Scientist: The target is a DUF2087 domain-containing protein from Arthrobacter.

Target sequence: MDRDGQPDTPVSWQAIMAALASSRLRELYAAFVLGQQPALSAKERQKLLDSSLLNDDGGRLVVNEHAFKAALAGARRPEPEGAERFLLAGRIEGLPKRATDRLKLFEFLIPQIIGPDATLTEKQLNAKLAAFTDDVPLLRRALVDYGYLDRERDGSAYHRAR

Starting minibinder sequence: MSEEEEKKEFIEELEKQIKSQNVVLKAVKEILEESGYSLKDPDAEEMLQMLKGYFDADLEVKVETYFKKFKKELKEKEKEKN

The predicted pose of the binder on its target:
Amino acid sequence: MDRDGQPDTPVSWQAIMAALASSRLRELYAAFVLGQQPALSAKERQKLLDSSLLNDDGGRLVVNEHAFKAALAGARRPEPEGAERFLLAGRIEGLPKRATDRLKLFEFLIPQIIGPDATLTEKQLNAKLAAFTDDVPLLRRALVDYGYLDRERDGSAYHRAR
Amino acid sequence: MSEEEEKKEFIEELEKQIKSQNVVLKAVKEILEESGYSLKDPDAEEMLQMLKGYFDADLEVKVETYFKKFKKELKEKEKEKN
């Protein structure tokens, strides 16, 4: 292995998006892009390294100039092995026809939409879903129907079901 | 903390988030171009559109959370005056 821990962790579109969706990790990444060396916790450091957004160069964190190219190459695989075959650069063109494929897609999407302990209003949820689809009501209903989201009894909010 | 101070802190937080989002979007564009990708490449366009969509949604959630908190505090102040 050439670099510490990097060759065994393939760059993935999901990992990059999960890191950049975090306000804190995004702020840290932006600071490194601007040439700064912000203070960060060991947990934050590991998350940025695991995402491949940064590399460890002799103890210093530096921007990985290859992260986005590698993520795009993975998204373009001729026969995607999972949910990624239903996505182009992280967006769906419609729900898969097979229920088992829908489950694969929803498992991939749900951690990017809502944390396990979070509650979102319908408007907040729709804003998150709009990143993945032009047909937000279709995706929202499917996530509820397939048991990934619970709609609160009064219809005002949603939380993770699994 | 006064209502004006809370509003100022909220606006400052939004500005900080917008700045970081713009830095990231610019960085992604530059890194992709240096890697040999045209920004007109459909996959590169979708990646950038996805990031922008995420960033817009994150800002919208923050705005709605603030207004929900503000409405709750206004109701509490009305009860204290009655």

Every structure and binding outcome here is a computational prediction, not a measurement.

Does Ala27Phe in the binder help or hurt?

Colleague: It helps, the predictions say. In the binder's first helix, Ala27 touches only the target's Val33, whereas phenylalanine also reaches Tyr29 and Val63. The ring probably fills hydrophobic space that a methyl group leaves empty. This variant becomes the baseline.

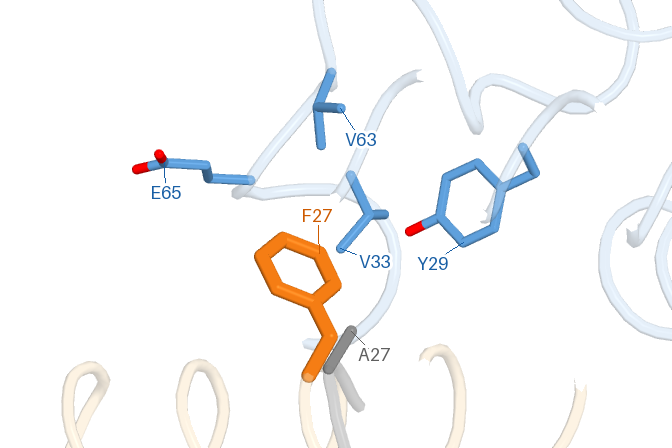
Ala27Phe beside target Tyr29, Val33, Val63 and Glu65, with the old side chain gray, the new one orange and target residues blue. These views use one predicted model apiece and draw its polar contacts as dashes; the text follows the consensus of the predictions, so the two can differ.

Scientist: Is Gln17Ala/Glu60Met likely to strengthen binding?

Colleague: No, it probably weakens it greatly, and no reliable complex emerges. Binder Gln17 hydrogen-bonds to the target's Arg26 and Glu27, while Glu60, in the second helix, rests against target Ala127. Alanine's side chain cannot form those bonds, a plausible cause, though either mutation could be responsible.

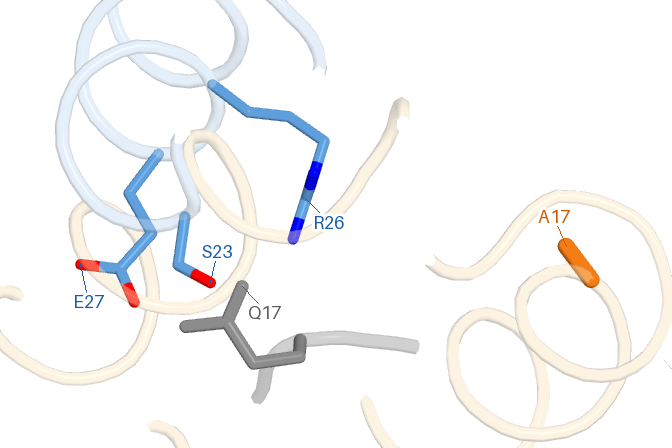
Gln17Ala laid onto the baseline's pose, near target Ser23, Arg26 and Glu27.

Scientist: Rate Gln21His/Val61Pro as a modification to the binder.

Colleague: Harmful, most likely. Histidine keeps Gln21's contact with target Arg26 and adds a hydrogen bond. But Val61's packing and backbone hydrogen bond with target Gln124 disappear. Proline tends to distort helices, making it the likelier culprit.

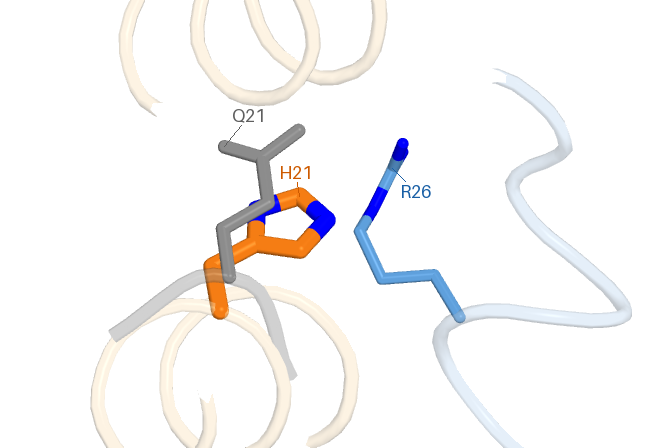
Gln21His beside target Arg26.

Scientist: How does Gln21Leu/Val23Thr look for binding?

Colleague: Very poor; predicted binding deteriorates sharply, leaving the binder's placement uncertain. In the baseline, Gln21 lies against target Arg26, and Val23 against target Ala30, Val33 and Leu34. The pair may fail by removing polarity beside a charge, by bringing a hydroxyl into a greasy patch, or both.

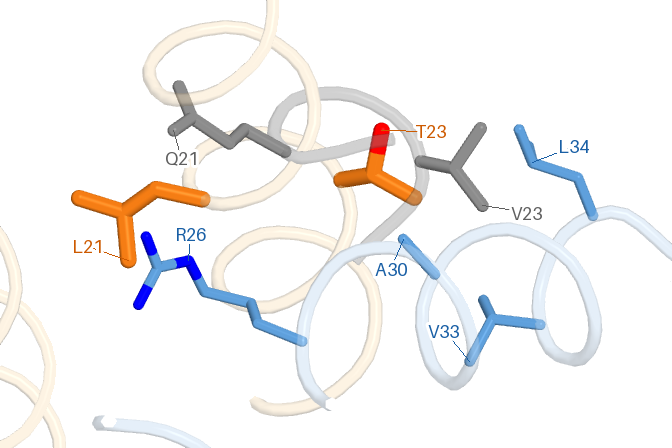
Gln21Leu/Val23Thr with target Arg26, Ala30, Val33 and Leu34.

Scientist: If Phe55Trp/Val61Lys went into the binder, would the complex be more or less stable?

Colleague: Far less stable, by prediction, with no convincing binding arrangement. Phe55 sits against the target's Leu20 and Arg26, where tryptophan may be too bulky. Lysine also replaces the compact valine beside target Gln124 with a long, charged chain. Their effects cannot be separated.

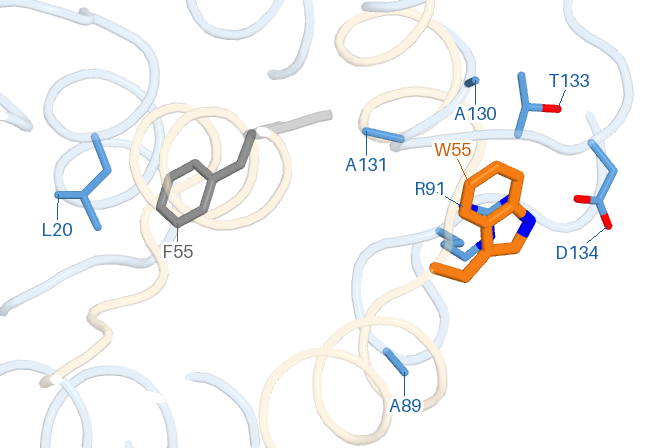
Phe55Trp laid onto the baseline's pose, with target residues including Leu20, Ala89 and Ala131.

Scientist: If the binder carried Asp43Glu, would its binding get stronger?

Colleague: No, predicted binding stays about the same. Asp43, in the second helix, forms a salt bridge with target Arg76; the longer glutamate only grazes target Leu72 and Arg77. That bridge therefore seems dispensable. The baseline keeps aspartate.

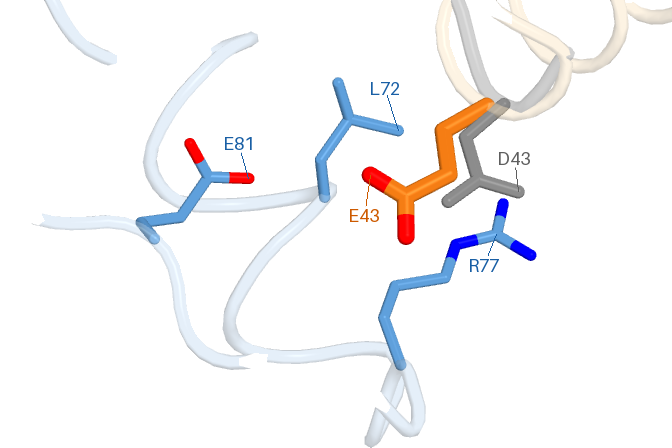
Asp43Glu near target Leu72, Arg77 and Glu81, with the old binder laid onto the new pose.

Scientist: Does Ser35Asp/Glu60Phe help or hurt?

Colleague: It hurts badly in the model, which finds no dependable fit. Ser35 touches target Lys69, and Glu60 touches target Ala127. Aspartate might seem suited to a lysine, so the old contacts offer no clear explanation. Both variants that make position 60 hydrophobic fare badly, but each carries another mutation.

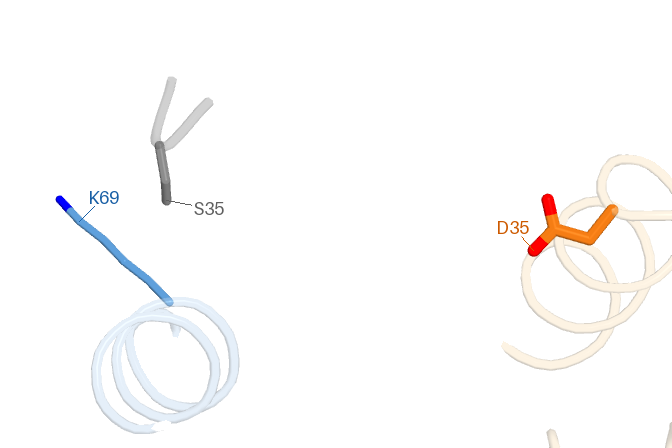
Ser35Asp laid onto the baseline's pose, beside target Lys69.

Scientist: Is Ile31Val/Lys40Asp likely to strengthen binding?

Colleague: Yes, likely. Ile31 packs against target Phe68, while the smaller valine merely brushes Phe68 and Glu65. Binder position 40, in a loop, makes no lasting target contact with either side chain. The contacts don't explain the gain, and neither mutation can claim it alone. Both join Phe27 in the baseline.

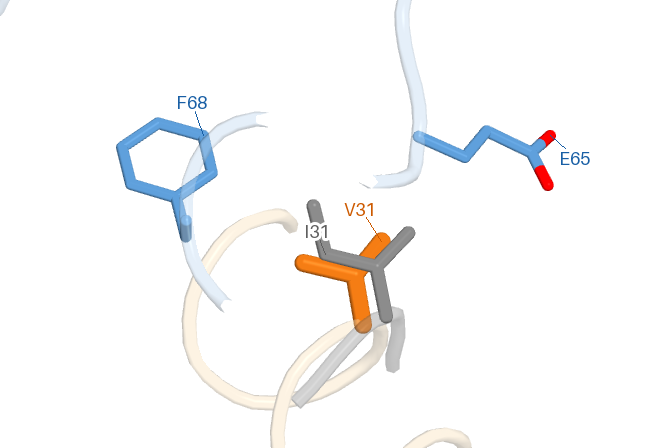
Ile31Val beside target Glu65 and Phe68.

Scientist: Rate Leu51Tyr/Tyr54Gln for binding.

Colleague: Very harmful, most likely; the complex is no longer confidently modelled. Leu51 nestles against the target's Met17 and Leu20, and Tyr54 also covers Met17. A larger ring at 51 may crowd this hydrophobic surface, while glutamine at 54 may be too polar for it.

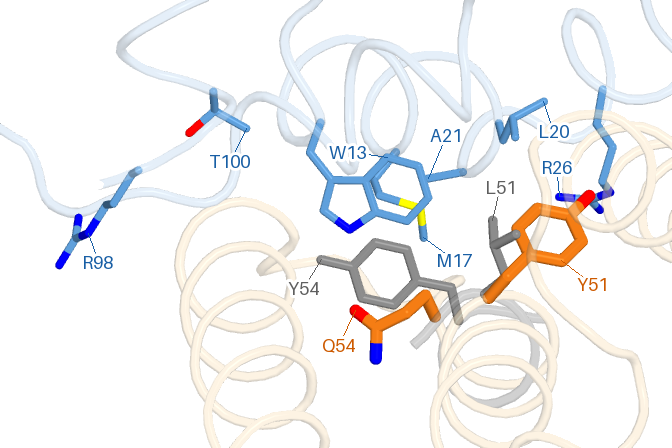
Leu51Tyr/Tyr54Gln with target residues including Trp13, Met17, Leu20 and Ala21.

Scientist: How does Ser35Glu/Tyr54Asp look?

Colleague: Poor; computed binding deteriorates. Glutamate keeps serine's contact with target Lys69, adding a salt bridge to it and a hydrogen bond to target His66. Aspartate, however, hardly reaches the target's Met17, which tyrosine covers. Lost hydrophobic packing plausibly outweighs the new polar bonds.

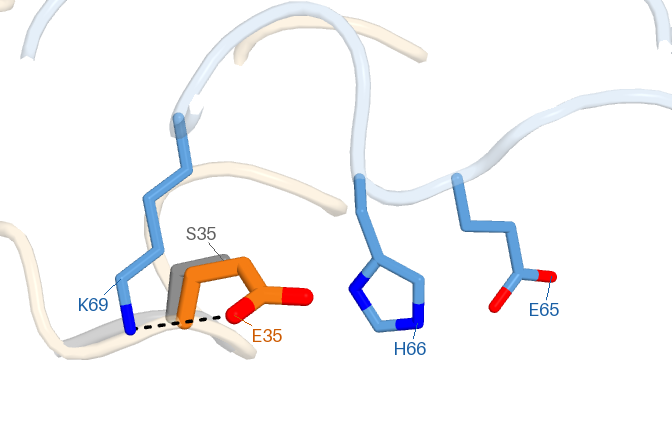
Ser35Glu with target Glu65, His66 and Lys69.

Scientist: With Glu46Gln/Tyr54Ile, would the complex be more or less stable?

Colleague: More stable, as modelled. Glu46 has no persistent target contact, but neutral glutamine settles against target Trp13 and Ala89. Isoleucine keeps tyrosine's contact with target Met17 and adds Ala21, consistent with a hydrophobic preference there. The binder also shifts, and its Asp58 gains a salt bridge to target Lys128. Credit goes to the pair, and both enter the baseline.

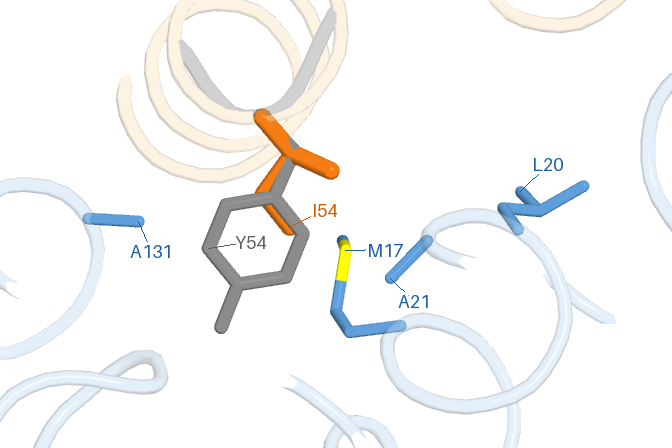
Tyr54Ile near target Met17, Leu20, Ala21 and Ala131, with the old binder laid onto the new pose.

Scientist: If the binder carried Leu32Gln, would it bind more strongly?

Colleague: No, it is expected to bind much more weakly. Leu32, in the first helix, presses against target Phe68, and glutamine makes no sustained target contact. As the only mutation, it is good evidence that this position needs a nonpolar side chain against that aromatic ring.

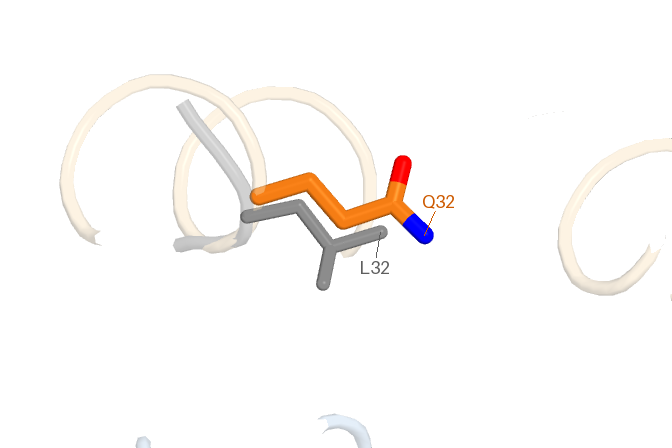
Leu32Gln, with the old binder laid onto the new pose and no target residue near enough to draw.

Scientist: Does Ser20Ala/Gly53Ser help or hurt?

Colleague: Neither, according to the prediction. Alanine touches target Glu27 just as serine does, so the hydroxyl seems unnecessary. Ser53 reaches target Ala131, which glycine does not, while binder Gln46 loses target Trp13. These small exchanges may cancel, and the baseline stays.

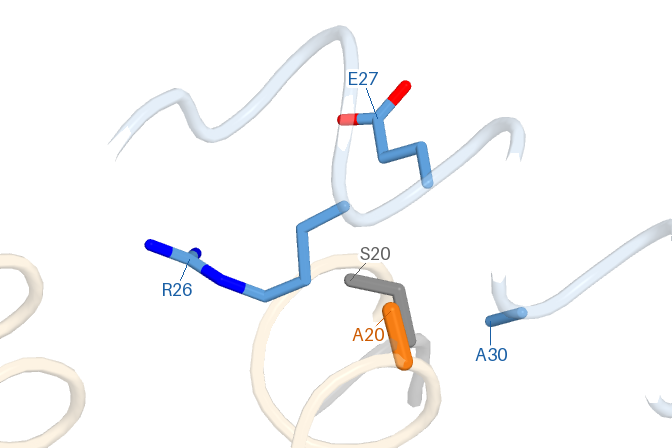
Ser20Ala near target Arg26, Glu27 and Ala30.

Scientist: Is Val28Leu/Val31Ile likely to strengthen binding?

Colleague: No, it probably weakens it. Leucine retains Val28's contact with target Phe68, and the restored Ile31 leans more on target Glu65 than valine does. But binder Leu32 loses its contact with Phe68. The added bulk may push that important leucine away, though neither mutation is isolated.

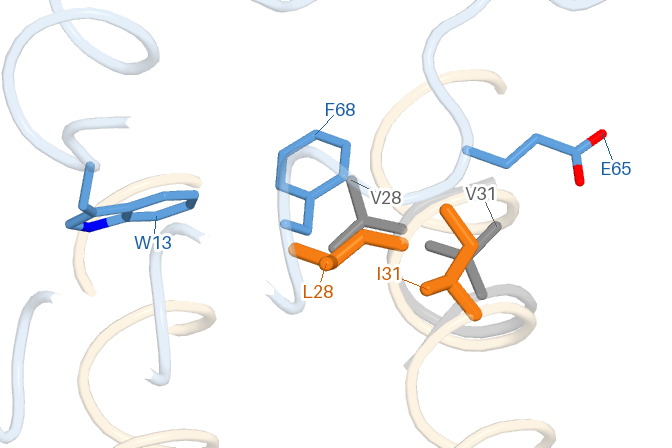
Val28Leu/Val31Ile with target Trp13, Glu65 and Phe68.

Scientist: Rate Ser20Val/Glu64Tyr as a modification.

Colleague: Neutral, most likely. Valine keeps serine's contact with target Glu27 and adds Arg26, while tyrosine gives up Glu64's contact with target Gln124. Both positions may be tolerant, or gain and loss may offset each other. The baseline is unchanged.

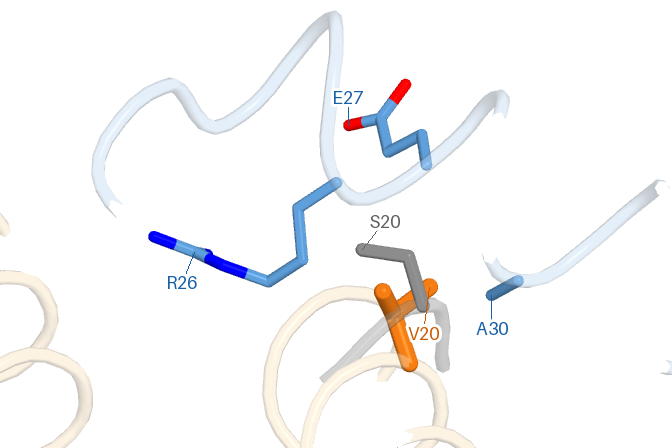
Ser20Val near target Arg26, Glu27 and Ala30.

Scientist: Which design comes out best overall?

Colleague: The one carrying Ala27Phe/Ile31Val/Lys40Asp/Glu46Gln/Tyr54Ile. It is predicted to bind far better than the starting design, with a confidently modelled interface.

Final sequence: MSEEEEKKEFIEELEKQIKSQNVVLKFVKEVLEESGYSLDDPDAEQMLQMLKGIFDADLEVKVETYFKKFKKELKEKEKEKN

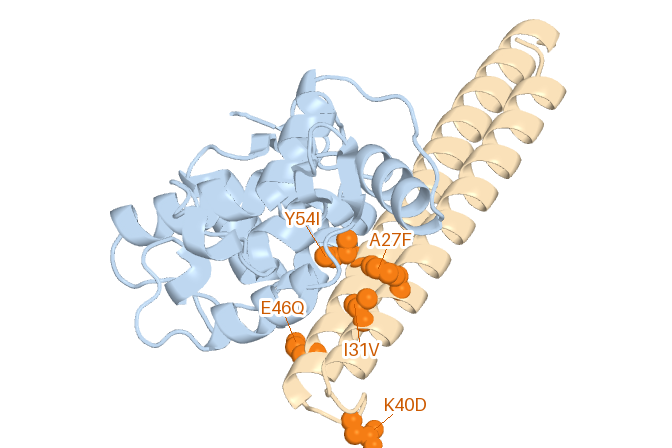
The whole final complex, with the target pale blue, the binder pale orange and side chains that differ from the start as orange spheres.

Scientist: So what does this target want from a binder?

Colleague: The predictions favor well-fitted hydrophobic side chains along both binder helices. The clearest cases, each from a single mutation, are an aromatic ring at 27 against target Tyr29, Val33 and Val63, and leucine at 32 against target Phe68. Paired mutations suggest keeping valines at 23, 28 and 31, and covering the target's Met17, Leu20 and Ala21 with binder Leu51, Ile54 and Phe55.

Polar contacts complete the modelled interface: binder Gln17 bonds to target Arg26 and Glu27, and binder Asp58 pairs with target Arg26 and Lys128. Binder Gln46 lies against target Trp13, and binder Val61 against target Gln124. Positions 20, 43, 53 and 64 appear more forgiving.

The predictions argue against a polar residue at 32 and, less certainly, against polar residues at 23 or 54, extra bulk at 28, 51 or 55, hydrophobic replacements for Glu60, and proline or lysine at 61. They also suggest that a new salt bridge is a poor trade for hydrophobic packing.